Q: Which surface of the target, bacterial large ribosomal subunit protein bL21, does this minibinder cover?

Target: MYAIIESGGMQFRVEPGLKLNVPRIQAEEGDPVKLDRVMLVADGEKVSVGNPLVEGASVDAQVVEHGRGSKITVYKRKKRKGYEKTIGHRQDYTRIEIKSINT

Starting binder: MYEEVVKELKTYSKAELEEILRTVQRNLARAEKFPGDDPDGNHQIVKDFWTVIIETARELLRERQ

Predicted starting complex, target first:
Amino acid sequence: MYAIIESGGMQFRVEPGLKLNVPRIQAEEGDPVKLDRVMLVADGEKVSVGNPLVEGASVDAQVVEHGRGSKITVYKRKKRKGYEKTIGHRQDYTRIEIKSINT
Amino acid sequence: MYEEVVKELKTYSKAELEEILRTVQRNLARAEKFPGDDPDGNHQIVKDFWTVIIETARELLRERQ
Repeated sequence: MYAIIESGGMQFRVEPGLKLNVPRIQAEEGDPVKLDRVMLVADGEKVSVGNPLVEGASVDAQVVEHGRGSKITVYKRKKRKGYEKTIGHRQDYTRIEIKSINT
Repeated sequence: MYEEVVKELKTYSKAELEEILRTVQRNLARAEKFPGDDPDGNHQIVKDFWTVIIETARELLRERQ
């Protein structure tokens, strides 16, 4: 069983037991979190595709930790000046553990 | 992973396939607009997933003309 969710403007494929980093969620470590933007649910051969959301679906998760991402190297797509510039960015994330997918 | 979704799409009517195509194209467009960190590769997996659905729906619609 898996679902496709949207959180923090990003979309993720999730299943019970998965740990993943998502854009920072305002919650404390150990807190339960309900993810209610579910775009698809697959339960065995039964598939529900949202338009855009699957009504009545949600995902229960638990906050594992918060953190900041690694530095990101930003490349200019067009090298108009013939140089390369490294820009260090750190993005806040929340690591969550998926507990269940509710339908 | 894709097998269950492809199987489900084969049960859809023409009108349902057209609606799914519109919905999933919109989902993919939104995913492409937000290039955040993807350390687990999960966001790319979702974009690939939507792409397979789009291609499958288009193929099924062609077969039904």

A: It lies across several strands and nearby loops, where target I4, F12, M39, L40 and V47 offer hydrophobic surface among polar E6, Q11, R13 and E45. All structures and effects here come from computation, not experiment.

Q: The first step makes two replacements, K7R and P39E. Binder K7 forms a salt bridge with target E45, while P39 has no steady partner. Does the variant outperform the start?

A: Yes, it is predicted to, and becomes the current lead. R7 keeps the bridge and E39 finds no partner, so the contacts don't explain the gain.

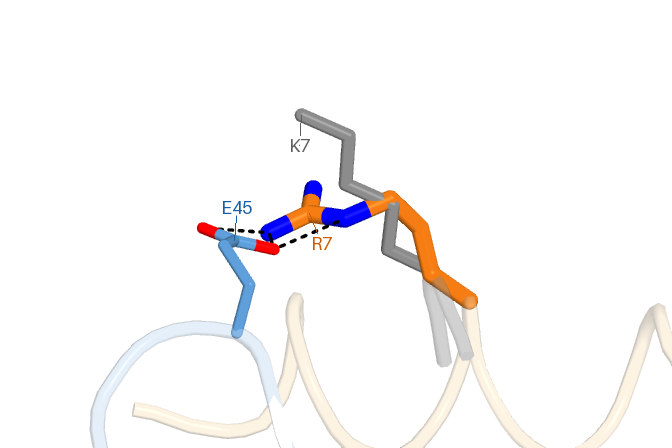
K7R near target E45, with the old side chain gray, the new one orange and target residues blue. These views use one predicted model apiece and draw its polar contacts as dashes; only those that persist from model to model count as bonds in the text.

Q: E19K, I20A and R30Q alter a hydrogen bond to target N51, packing against target V49 and a salt bridge to target E6. Is the complex more or less stable?

A: About equally stable in the model, so the lead stays. The first two interactions disappear, while Q30 hydrogen-bonds to target E6 and the G9 backbone, perhaps compensating.

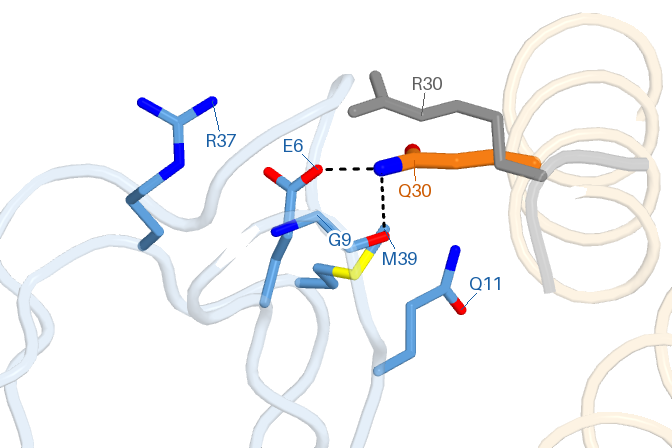
R30Q near target E6 and G9.

Q: Would ordering V5D with P35K give me a better binder? V5 rests against target V47, and P35 grazes target M10.

A: No, a far worse one is predicted. D5 turns to target Y2, K35 has no partner, and binder E4 and R7 lose contacts. Putting a charge beside a hydrophobic patch may unsettle the first helix.

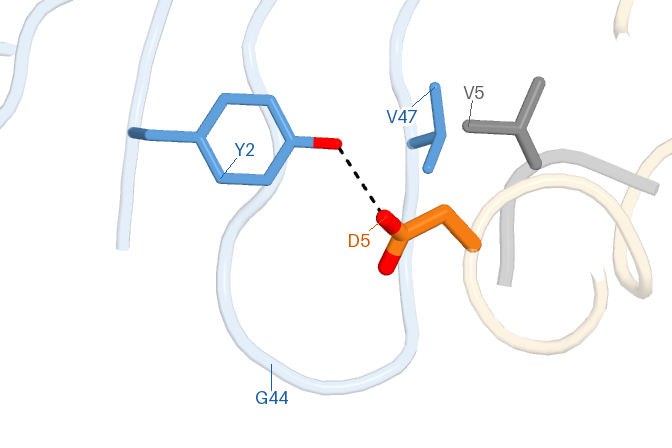
V5D near target Y2 and V47.

Q: Take E19R, G36P and D37R. E19 hydrogen-bonds to target N51, and the two loop residues skim target M10. Does binding exceed, match or fall short of the current lead's?

A: Predicted binding exceeds it, and all three carry forward. R19 only packs against N51, but P36 meets target F12 and R37 hydrogen-bonds to the target S70 backbone. Proline may stiffen the loop, though no single replacement can take the credit.

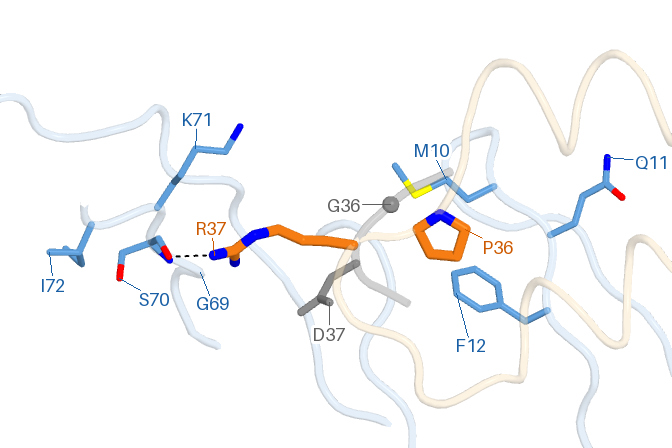
G36P and D37R near target F12 and S70.

Q: Binder F34 only brushes target G9 and M10. Does F34L outperform the current lead?

A: No, it underperforms in the prediction. L34 settles against M10, but binder P36 and R37 lose their contacts. The aromatic ring may help shape this loop.

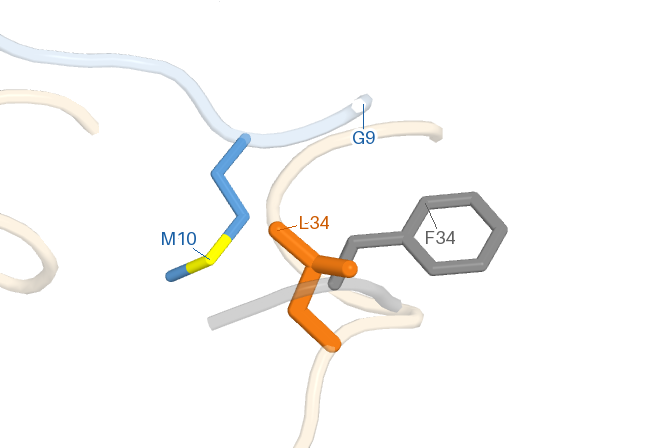
F34L near target G9 and M10.

Q: E8 lies against target V47. What does E8R do to the stability of the complex?

A: Computed stability is about the same, so E8 stays. R8 still packs there and adds a backbone hydrogen bond. The side chain's carbon stem seems to matter more than its charge.

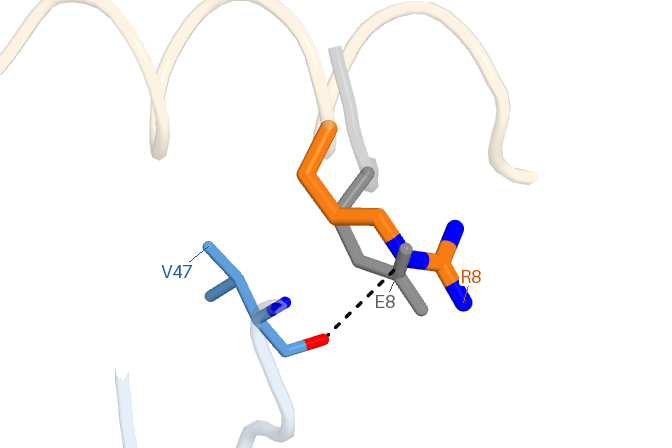
E8R near target V47.

Q: E4 hydrogen-bonds to target Y2 and touches target E45 and V47, while R30 pairs with target E6. Is E4R with R30Y a better binder to order?

A: No, it is expected to be worse. R4 gains a salt bridge to E45 and a backbone bond to target G44 but leaves Y2 and V47. Y30 merely grazes target Q11. The new bonds apparently don't repay those lost.

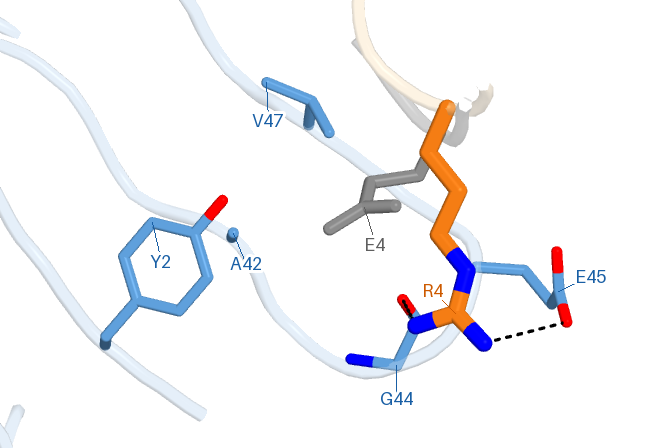
E4R near target Y2, G44 and E45.

Q: N42 hydrogen-bonds to the target R13 backbone, and V46 nestles among target I4, Q11, F12 and R13. Do N42R and V46K exceed, retain or fall short of the lead's binding?

A: They fall far short in the prediction, which finds no reliable docking arrangement. Two long cations probably fit poorly beside R13 and its hydrophobic neighbors.

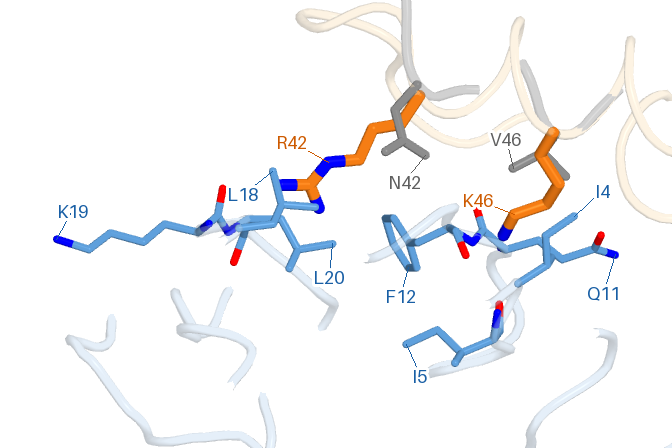
N42R and V46K, laid onto the earlier design's pose, near target I4, Q11 and F12.

Q: R19 leans on target N51. Does R19Q outperform the current lead?

A: No, they are predicted to perform alike, and R19 remains. Q19 adds a hydrogen bond to N51, while binder R37 loses its bond to target S70. Position 19 seems tolerant of different polar residues.

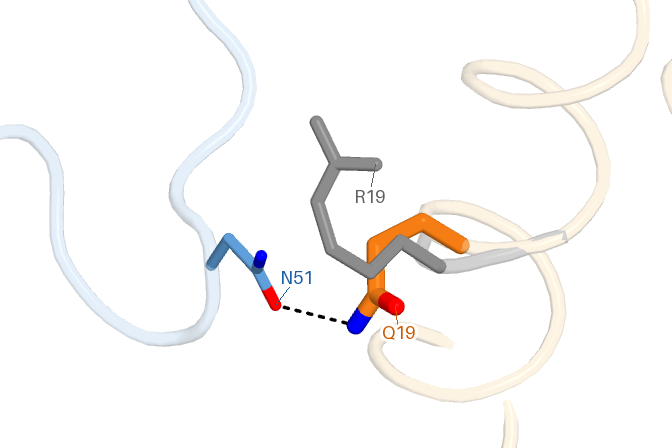
R19Q near target N51.

Q: Next come Y12F, F34H and R37Y. Y12 skims target V49, F34 skims target G9 and M10, and R37 bonds to target S70. More stable or less?

A: Less stable, as modelled. Binder F12 and H34 remain marginal, while Y37 trades its hydrogen bond for broad packing on target M10, V22, P23, Q91 and Y93. More contact need not help, and the cause is unclear.

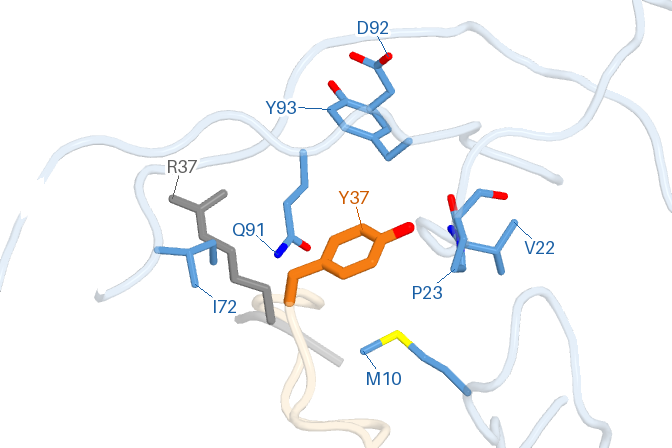
R37Y near target M10, V22, P23, Q91 and Y93.

Q: Would ordering E4V with V46A get me a better binder? E4 bonds to target Y2, and V46 sits between target I4, Q11, F12 and R13.

A: No, the prediction is far worse. V4 touches only target E45, A46 loses I4 and R13, and binder N42 also lets go of R13. Alanine probably underfills the site, though E4V may contribute.

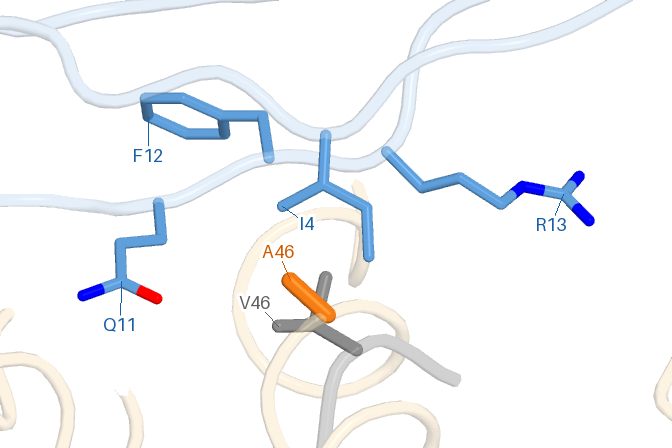
V46A near target I4, Q11, F12 and R13.

Q: Consider Y12T, N27P and E39L. Y12 grazes target V49, N27 contacts target Q11 and M39, and E39 has no steady partner. How does binding compare with the lead's?

A: It falls far short, by computation. T12 loses touch, P27 keeps both contacts and L39 reaches target N21, while binder P36 and R37 disengage. Proline may strain the second helix, though its effect isn't isolated.

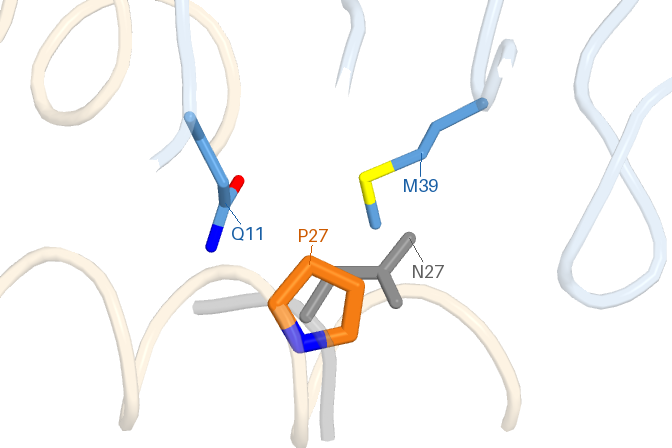
N27P near target Q11 and M39.

Q: F49 packs against target Y2 and I4. Does F49L outperform the current lead?

A: Yes, it is predicted to, and takes over as lead. L49 keeps I4 and exchanges Y2 for target L40. A smaller, branched side chain probably fits this aliphatic patch better.

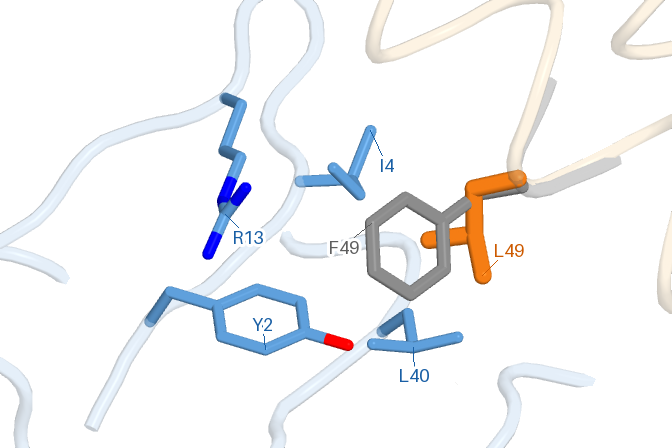
F49L near target Y2, I4 and L40.

Q: I20 touches target V49, N42 holds target R13, and V46 sits among target I4, Q11, F12 and R13. With I20A, N42Q and V46T, is the complex more or less stable?

A: Less stable in the model. A20 loses contact, Q42 hardly reaches R13, and T46 keeps only I4. I20A was tolerated in an earlier combination, so suspicion falls on the longer amide at 42 and the hydroxyl at 46.

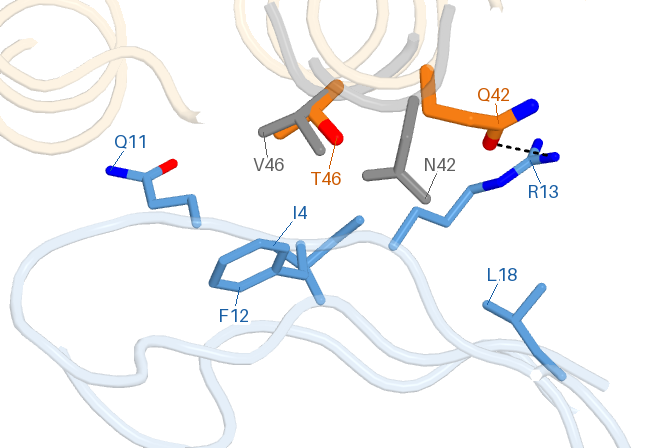
N42Q and V46T near target I4, F12 and R13.

Q: I53 just reaches target L40. Would ordering I53V give me a better binder?

A: No, an equivalent one is expected, so I53 stays. V53 has no steady contact, suggesting the extra methyl group contributes little.

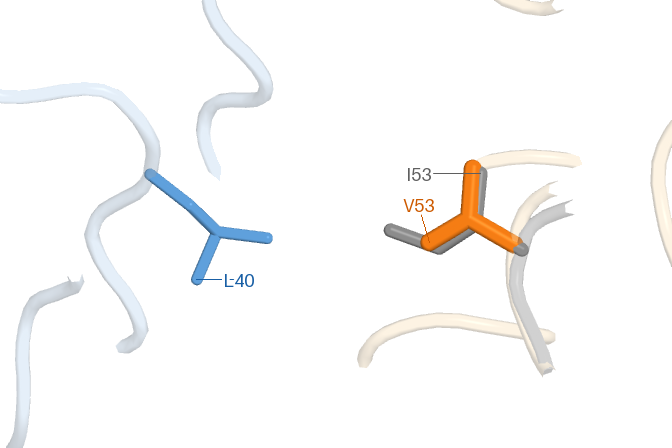
I53V near target L40.

Q: E4 engages target Y2, E45 and V47, while A31 brushes target Q11. Do E4D and A31L exceed, retain or fall short of the lead's binding?

A: They are predicted to fall short. L31 packs against Q11, but D4 keeps only V47, and binder P36 and R37 lose their contacts. Aspartate may be too short to reach Y2, or leucine may displace the loop.

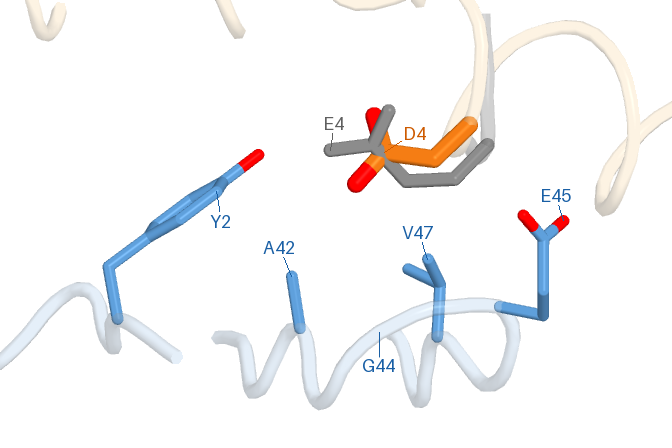
E4D near target Y2, E45 and V47.

Q: E8, P36 and I45 rest on target V47, F12 and R13, respectively. Does combining E8K, P36E and I45L outperform the current lead?

A: No, computed performance is similar, and the lead is unchanged. K8 and L45 keep their partners, while E36 shifts to target M10 and binder R37 loses its hydrogen bond. Those loop contacts appear dispensable here.

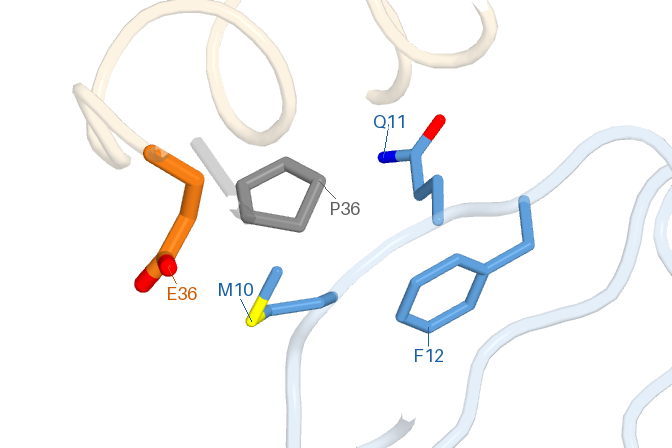
P36E near target M10 and F12.

Q: R37 bonds to target S70, and L49 touches target I4 and L40. Do R37S and L49P make the complex more or less stable?

A: Less stable, the model says. S37 has no steady partner and P49 retains only I4. Proline probably disturbs the third helix as well as covering less surface.

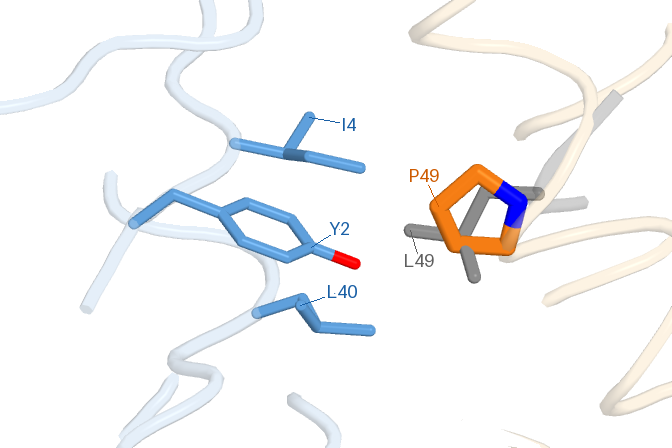
L49P near target Y2, I4 and L40.

Q: Which design comes out best overall?

A: The one carrying K7R, E19R, G36P, D37R, P39E and F49L. It is predicted to bind far better than the start, with a confidently modelled interface.

Final binder: MYEEVVRELKTYSKAELERILRTVQRNLARAEKFPPRDEDGNHQIVKDLWTVIIETARELLRERQ

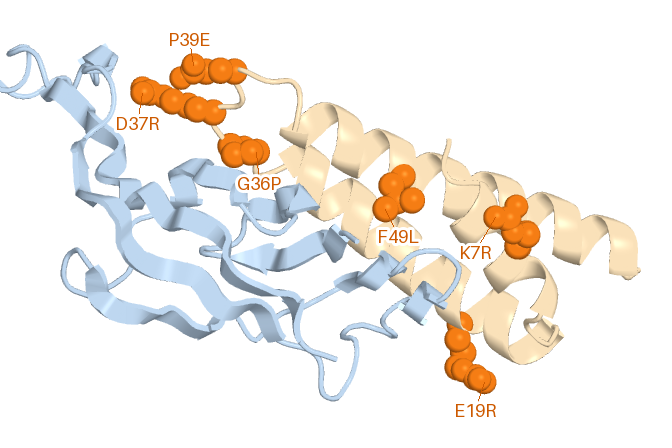
The final complex, with the target pale blue, the binder pale orange and side chains that differ from the start as orange spheres.

Q: What does this target want from a binder?

A: The predictions favor a hydrophobic core of binder V46, L49 and W50 over target I4, F12, M39 and L40, with W50, never varied, also hydrogen-bonding to target Q11. Around it they favor binder N42 at the target R13 backbone, E4 reaching target Y2, V5 on target V47, R7 paired with target E45, and arginine or glutamine at 30 facing target E6. The binder loop does well with F34 and R37, while positions 8, 19 and 53 tolerate the alternatives tried.

The predictions disfavor charged, polar or undersized residues at 46, aspartate at 5, and proline within helices at 27 or 49. Those warnings come from combined replacements, so each position's share is uncertain.